A nanobody against the Kosakonia OspG kinase domain protein

The surface this nanobody covers is mostly one helix, where acidic and basic side chains mix with a phenylalanine, a methionine and two tyrosines. Nearby loops add polar contacts. The target is an OspG kinase domain-containing protein from Kosakonia.

Target sequence: MYAYKKPAQPTTPSARQEPEEEAPARKHSVLRRAFERIISPFRRRSSQAKSGAGSDAHERYRKTENLIATGSIGSVYHYDDEYVMKDYSGIVDPDRKGRLRSAMNNAAAFNRLYGAGSANVMMRKTANPLQKAVSVKLRRISGASLADILAQGNIGLAEKAVARYAKGDVATQLAKKLELAGVDHNDINLGNILYDPQTDSFSLIDFDDSHLNPPGVPLNEFMVEELVRKINYYFRTFTREVNALKQA

Starting nanobody: QVQLAESGGGLVQAGGSLRLSCAASGRTSDITSMGWFRQAPGKERDFVAGIKVSSGRTYYADSVKGRFTITRDNYKNTLYLQMDSLKPEDTAVYYCKGFVLDEERPDHYSVWGQGTLVTVSS

This is the structural model for those sequences.
């Protein structure tokens, strides 16, 4: 029953947000399949077809057929046409705040980059009533990750992405968005850069490890230059891998 | 691998000076940039100063311009932060960060030191 909203999230002091039942599910996201392999080099967690604690519409998304990606930090599920849900692994420890901090970083950065209401932190119950876990409901970002494009061997899509990168200042444009949002991503890699062939554009995702400046404070020039360098590095890596695929 | 170790923190009176060091070891030739960051109690980690290894170009947060000087000794692979005219609001744990690009192993990553505490008493 994840269609049912929770207006006052315990971890978000903002009294924002209301209607949850939104745009109908349009289509299962084709993203994220390689997501687990990039952010977690190890196993793909085979979530047994275990539904959560109940048939709550807010939690119906946790089914095997909705699973997009699994990693050491959590699992991403299709929620509807407009949203995905990231379920962070483990319980929230009030003293350490581990996964809660990651979820809060991700949601806050996401909202700065993609608009208020694009991400919501949600607490979920576990079997132990003294323990909570955390999820983030995230607006779906269109496109496939560069890692997924390589893993699928989709040379046609890969060549479109390479051609778009070659035409312009993609790294500078992405770094400018981060600069204005005051978000130092900290985890830029092929799995966190999405390419959307419909708009011929790139987007960044997965801000779990990000550092956020105070609201309204842009990143400084030194950090922007390092972001540009890192983004360009991964695009050069992507281009080399695409060329290798073409010659195989 | 690159490892970073900070030293030189301590207690100092306002108006005083302190010099922090960050010794880099391992594959230090892969370091492209280095910087100093600080985290005051209850606050976020903030940028202080940075240096590009190849050009020597330096960058400073507005709050420290004219008071702090970042330098790097290429022979010792050591980054320095000379902090003059210290204020109580400079009290923080100071971290060294290295930006590493290994083109032979396709990876671009950052490494942090353990931090060194600077306390500026009024």
């Amino acid at each position: 029953m994840y269609a049912y909203k929770k207006p006052a999230q315990p971890t978000t002091p903002s009294a924002r947000q209301e209607p949850e039942e939104e745009a109908p599910a349009r289509k299962h996201s084709v993203l994220r399949r390689a997501f687990e392999r990039i952010i977690s080099p190890f196993r793909r967690r085979s979530s047994q077809a275990k539904s959560g604690a109940g048939s709550d519409a807010h939690e119906r998304y946790r089914k095997t057929e909705n699973l997009i990606a699994t990693g050491s930090i959590g699992s991403v599920y299709h929620y509807d046409d407009e949203y995905v849900m990231k379920d962070y692994s483990g319980i929230v420890d009030p003293d350490r705040k581990g996964r809660l901090r990651s979820a809060m970083n991700n949601a806050a950065a996401f909202n700065r980059l993609y608009g208020a209401g694009s991400a919501n932190v949600m607490m979920r119950k576990t079997a132990n009533p003294l323990q909570k876990a955390v999820s983030v409901k995230l607006r779906r970002i269109s496109g496939a990750s560069l890692a997924d494009i390589l893993a699928q061997g989709n040379i046609g899509l890969a060549e479109k992405a390479v051609a778009r990168y070659a035409k312009g200042d993609v790294a500078t444009q992405l770094a400018k968005k981060l600069e204005l949002a005051g978000v130092d991503h900290n985890d830029i890699n092929l799995g966190n850069i999405l390419y959307d062939p419909q708009t011929d554009s790139f987007s960044l995702i997965d801000f779990d490890d990000s550092h956020l400046n105070p609201p309204g404070v842009p990143l400084n020039e030194f950090m922007v230059e390092e972001l540009v360098r890192k983004i360009n590095y991964y695009f050069r890596t992507f281009t080399r891998e695409v060329n290798a695929l073409k010659q195989a | 691998q690159v490892q970073l170790a900070e030293s030189g923190g301590g207690l100092v009176q306002a108006g005083g000076s302190l010099r922090l060091s960050c010794a880099a070891s391992g594959r230090t030739s892969d370091i492209t940039s280095m910087g100093w960051f600080r985290q005051a109690p209850g606050k976020e980690r903030d940028f202080v100063a940075g240096i590009k290894v190849s050009s020597g170009r330096t960058y400073y947060a507005d709050s420290v311009k004219g008071r702090f000087t970042i330098t790097r000794d290429n022979y010792k692979n050591t980054l320095y932060l000379q902090m003059d005219s210290l204020k109580p609001e400079d009290t923080a744990v100071y971290y060294c960060k290295g930006f590493v690009l290994d083109e032979e192993r396709p990876d671009h990553y950052s490494v942090w030191g353990q931090g060194t505490l600077v306390t500026v008493s009024s």

All structures and binding outcomes here are computer predictions, not measurements. Residues are numbered sequentially along each chain, without an antibody scheme. Each step mutates the reference, the best design so far, and is compared with it.

1. In the nanobody's CDR3, F99 rests on target F222, M223 and E226, while D107 hydrogen-bonds to target Y233 and Y234. Do F99→D and D107→I leave affinity intact? No, predicted affinity drops, and no reliable pose emerges. An aspartate near E226 may be repelled, and isoleucine cannot form a side-chain hydrogen bond, so either mutation could be responsible.

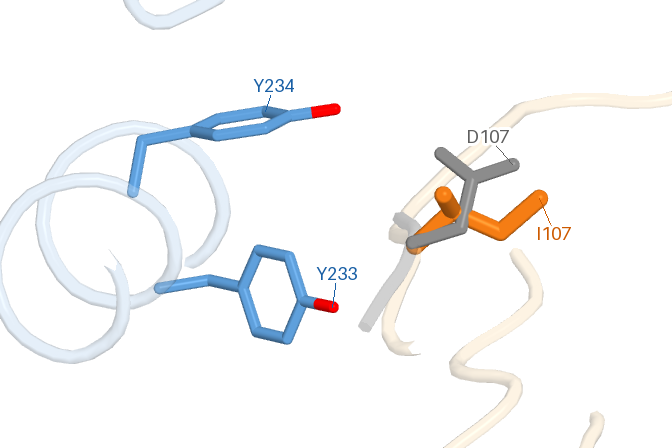
D107→I beside target Y233 and Y234, with the old side chain gray, the new one orange and target residues blue. These views use one predicted model apiece and draw its polar contacts as dashes; the text counts only contacts that most of the models share.

2. Suppose CDR2 takes G50→F, at a glycine that only grazes target F222. Is that an upgrade for binding? No, it is a predicted downgrade. The binder has no dependable placement, perhaps because there is too little room for a ring beside F222.

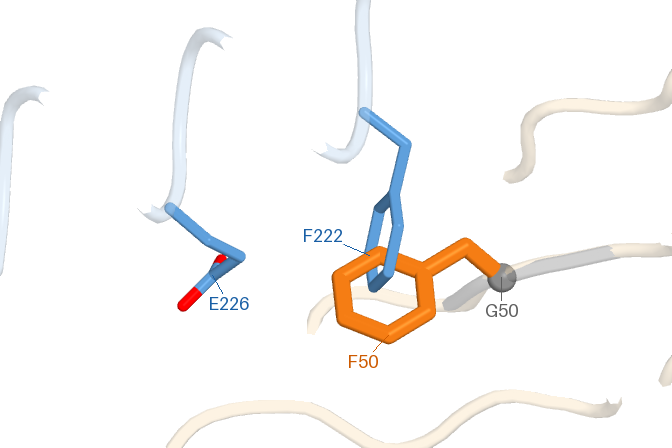
G50→F with target F222 and E226.

3. K52 in CDR2 lies against target F222 and forms salt bridges with E225 and E226, close to the like charge of R229. What is the expected outcome of K52→L? Probably diminished binding, with the pose left uncertain. Losing both salt bridges likely costs more than escaping R229 saves.

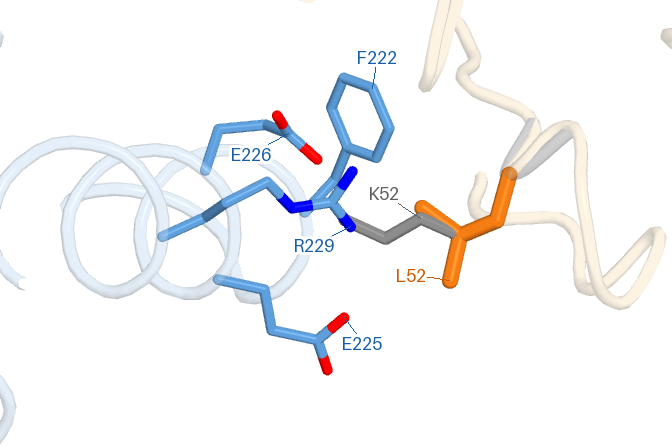
K52→L with target F222, E225, E226 and R229.

4. S33 in CDR1 touches target F222 and hydrogen-bonds to E226. Does affinity survive S33→Y? No, computed affinity falls, and the complex cannot be modelled with confidence. Tyrosine keeps a hydroxyl, but its ring probably carries that group too far out and crowds the helix.

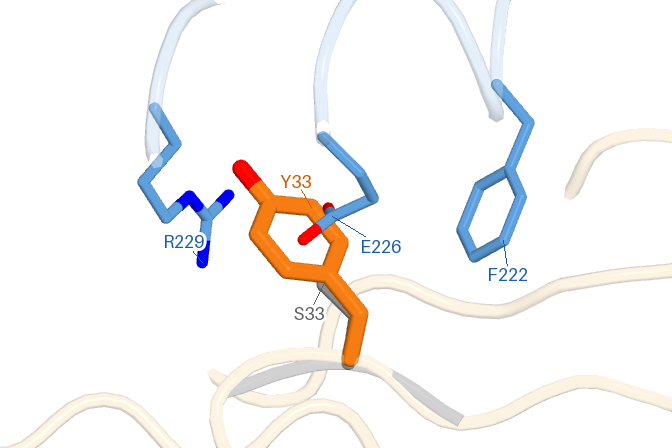
S33→Y with target F222, E226 and R229.

5. Y59 in CDR2 lies across target E221, F222 and E225, hydrogen-bonding to the last. Would Y59→H be an upgrade? No, binding is predicted to weaken, and no clear pose results. Histidine is shorter and mostly uncharged, so it may engage the glutamates less well.

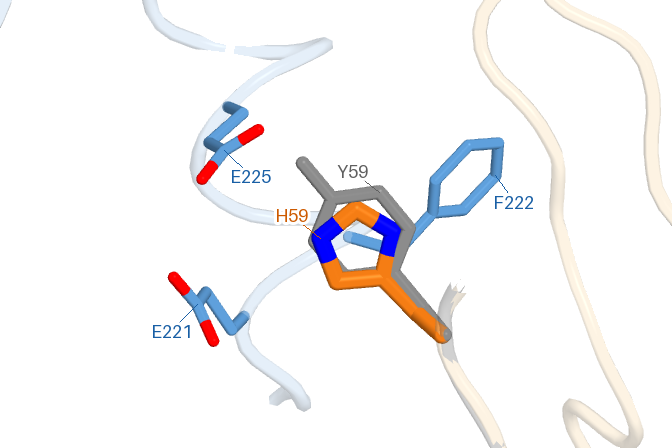
Y59→H with target E221, F222 and E225.

6. Binder I51 in CDR2 brushes target F222, and binder F99 sits on F222, M223 and E226. What should I51→L with F99→Q do to binding? It is expected to weaken it, with no trustworthy pose to inspect. A second loss with a polar residue at 99 suggests a preference for hydrophobic side chains there, though neither step isolates that position.

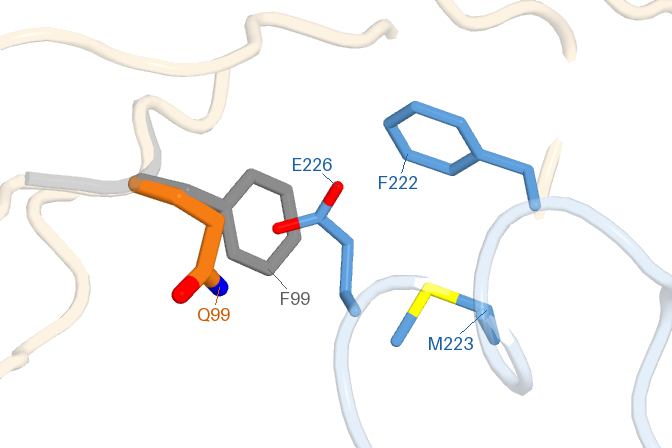
F99→Q with target F222, M223 and E226.

7. Binder I51 has little contact with target F222, whereas its neighbour K52 bridges target E225 and E226. Do I51→L and K52→R leave affinity unchanged? No, predicted affinity rises, and both mutations enter the reference. In a shifted pose, R52 keeps both salt bridges and lies against F222 and E226, still near R229, while L51 remains marginal. Arginine's broad charged group may span the glutamates better, although a contribution from leucine cannot be excluded.

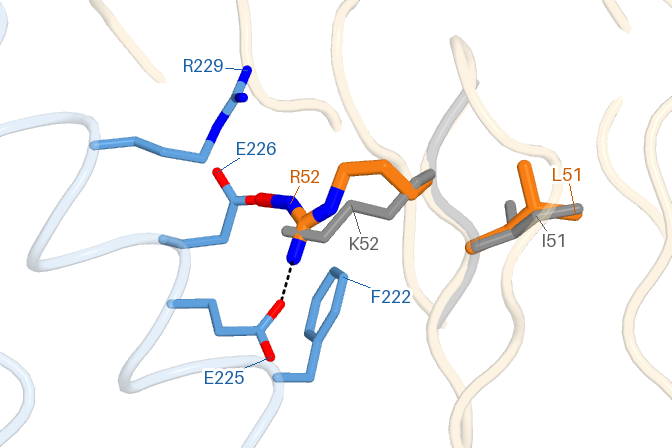
K52→R and I51→L with target F222, E225, E226 and R229.

8. Binder S33 still contacts target F222 and hydrogen-bonds to E226. Would swapping in S33→A improve binding? No, it is a large predicted downgrade, with no convincing pose. Alanine removes only the hydroxyl, which points to the bond with E226. Together with the tyrosine result, this suggests a need for a side chain both small and polar.

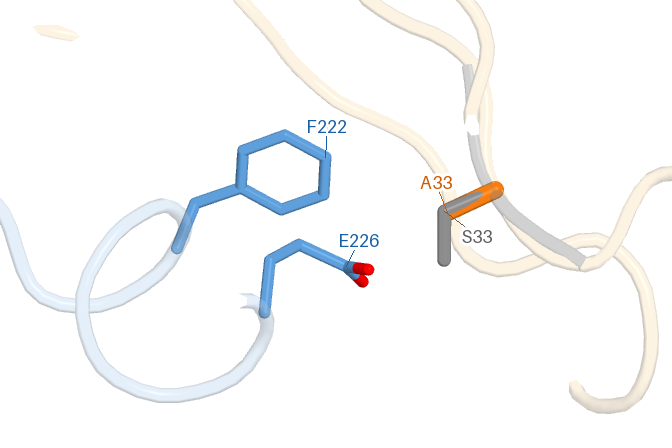
S33→A with target F222 and E226.

9. M34 in CDR1 scarcely meets target F222, and R105 in CDR3 has no lasting target contact. What is expected from M34→Q with R105→G? Probably much weaker binding, and the pose is unresolved. Direct contacts do not explain this. The methionine may support the nanobody's core, or glycine may loosen CDR3.

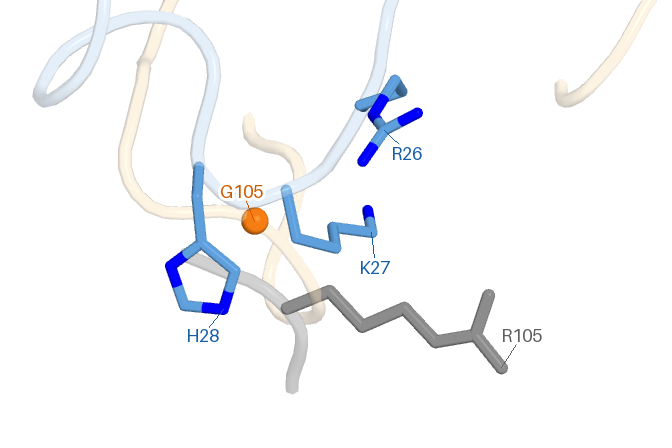
R105→G with target R26, K27 and H28.

10. In CDR3, F99 covers target F222, M223 and E226, while H108 leans on target K230 and Y233 and has a backbone hydrogen bond with Y234. Does affinity stay the same with F99→I and H108→Y? No, modelled affinity increases, and both are carried forward. The pose shifts, and I99 retains only E226. Y108 lies against R229, K230, Y233 and Y234, hydrogen-bonds to E226, and has backbone bonds with K230 and Y234. Binder R52 gains packing against R229, while binder P106 loses its backbone bond with Y233. The larger ring at 108 plausibly fills this stretch of helix better while 99 stays hydrophobic, but the two effects cannot be separated.

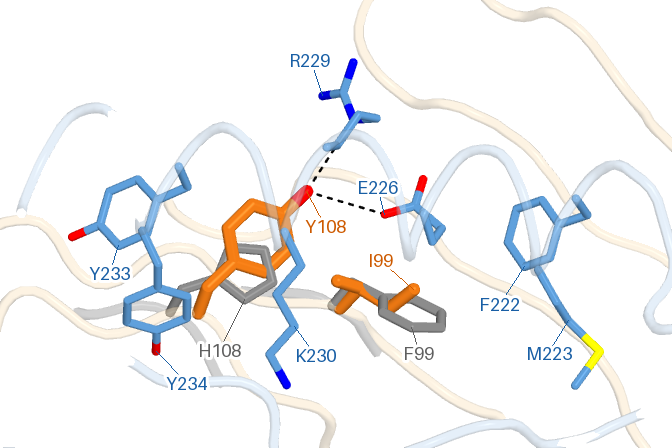
H108→Y and F99→I with target F222, M223, E226, R229, K230, Y233 and Y234.

11. G35 in CDR1 makes no consistent contact with the target. Is G35→V an upgrade for binding? Yes, a predicted upgrade, and it joins the reference. Valine only skims target F222, but the pose moves. Binder F47 now meets target M223, binder Y59 meets N220, and binder K97 hydrogen-bonds to N186. Meanwhile Y59 lets go of target E225, and binder S33 of F222. The benefit may be indirect, from reseating the binder on the helix.

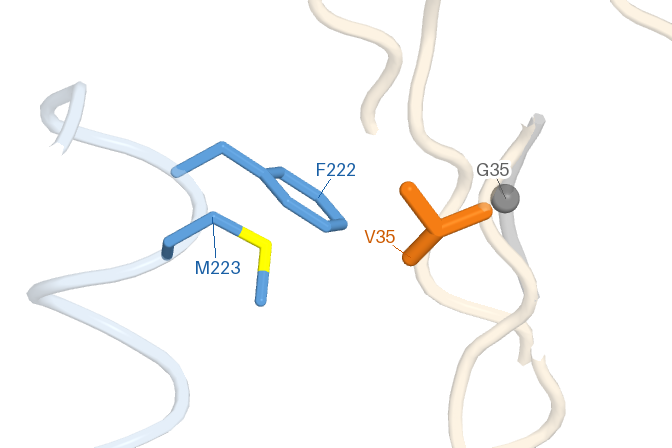
G35→V with target F222 and M223.

12. D30 in CDR1 has no regular target partner, and binder Y59 now rests on target N220, E221 and F222. What is the expected result of D30→S with Y59→R? Probably unchanged binding, so the reference stays. R59 keeps F222 and forms salt bridges with E221 and E225. As the pose adjusts, binder S33 and V35 settle on F222 and binder W112 on H211, but binder R52 leaves F222 and R45 loses its backbone bond with H211. The gains and losses may simply cancel.

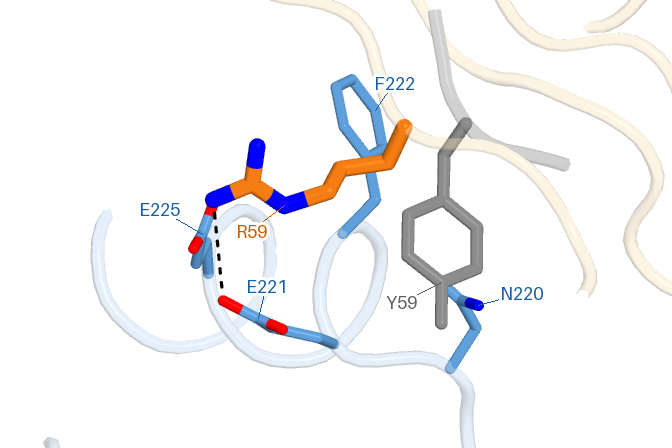
Y59→R with target N220, E221, F222 and E225.

13. S29 in CDR1 has no stable hold on the target. Does S29→L preserve affinity? No, predicted affinity declines. Leucine finds no partner either, yet the pose shifts. Binder K97 loses its bonds to target D184 and N186, and binder Y59 leaves N220. These losses may outweigh a new salt bridge from binder E44 to target R101 and the packing of binder S33 and V35 against F222. Why this position moves the pose is unclear.

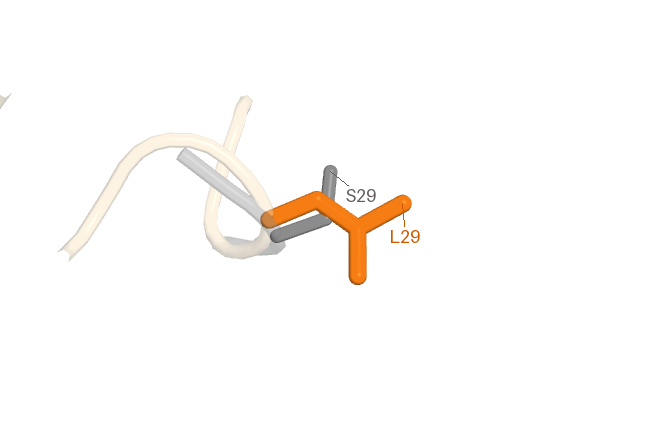
S29→L, with no target residue near enough to draw.

14. Suppose CDR3 takes E103→W, where the glutamate lightly touches target Y233. Would binding benefit? No, it is computed to be far worse. Tryptophan makes no persistent contact, and the binder adopts a different pose. The bulky ring or the lost charge might reshape CDR3, but the local contacts offer no explanation.

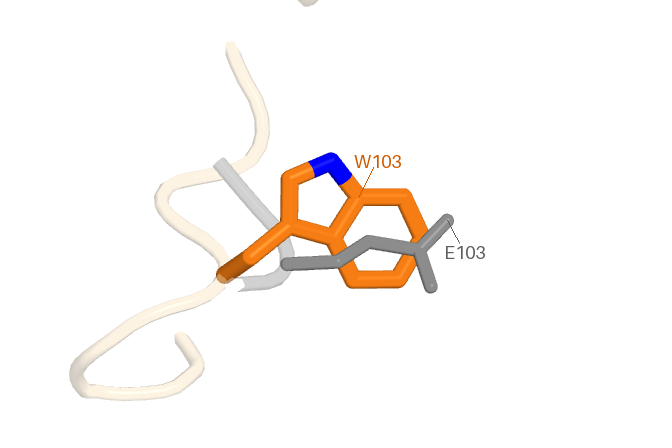
E103→W, with no target residue near enough to draw.

15. S110 in CDR3 just reaches target N186 and K230. What is the expected outcome of S110→V? Probably improved binding, and the mutation is kept. With a shift in pose, V110 nestles against N186. Its branched side chain may fill space beside this target loop that serine leaves open.

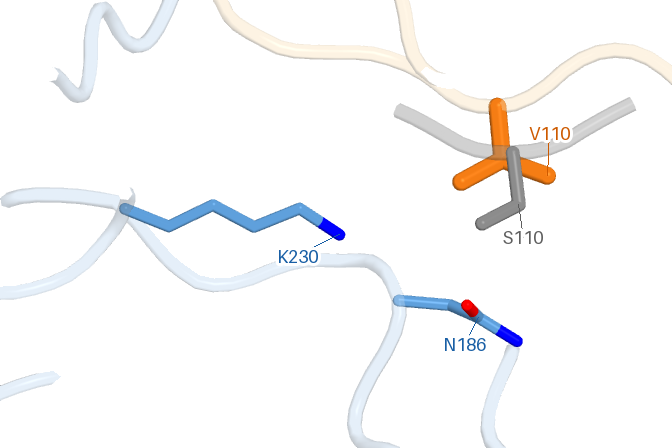
S110→V with target N186 and K230.

The best design carries G35→V, I51→L, K52→R, F99→I, H108→Y and S110→V. It has a confidently modelled interface and is predicted to bind far better than the start.

Final nanobody: QVQLAESGGGLVQAGGSLRLSCAASGRTSDITSMVWFRQAPGKERDFVAGLRVSSGRTYYADSVKGRFTITRDNYKNTLYLQMDSLKPEDTAVYYCKGIVLDEERPDYYVVWGQGTLVTVSS

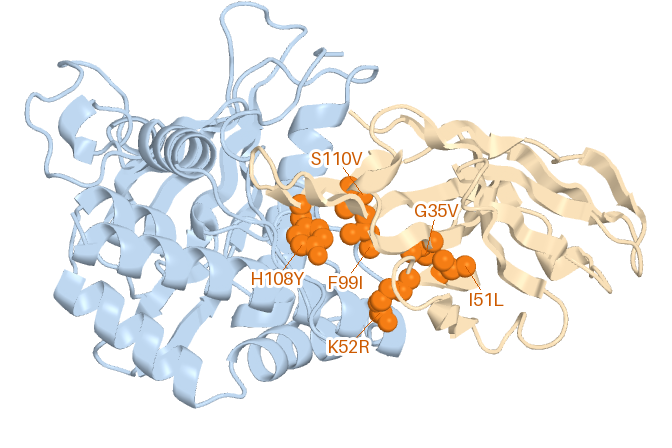
The final complex, with the target pale blue, the binder pale orange and side chains that differ from the start as orange spheres.

At the acidic end of the target helix, the predictions favor positive charge: binder R52 between E225 and E226, and binder R57 beside E221 and E225. They also favor a small hydrogen-bonding serine at binder position 33, facing E226. Binder F47 and Y59 cover target F222, with arginine apparently tolerated at 59 and valine preferred to glycine at 35.

In CDR3, the favored combination is a hydrophobic isoleucine at 99 with a tyrosine at 108 that lies on target K230, Y233 and Y234. At the neighbouring target loop, binder K97 bonds to D184 and N186, and a compact valine at 110 adds packing.

The predictions argue against removing the charge at binder position 52, replacing serine 33 with alanine or tyrosine, and placing phenylalanine at 50 or histidine at 59. Polar residues at 99 are probably poor choices too. Positions with little target contact are not automatically free to change, since S29→L, E103→W and the pairing of M34→Q with R105→G all weaken predicted binding.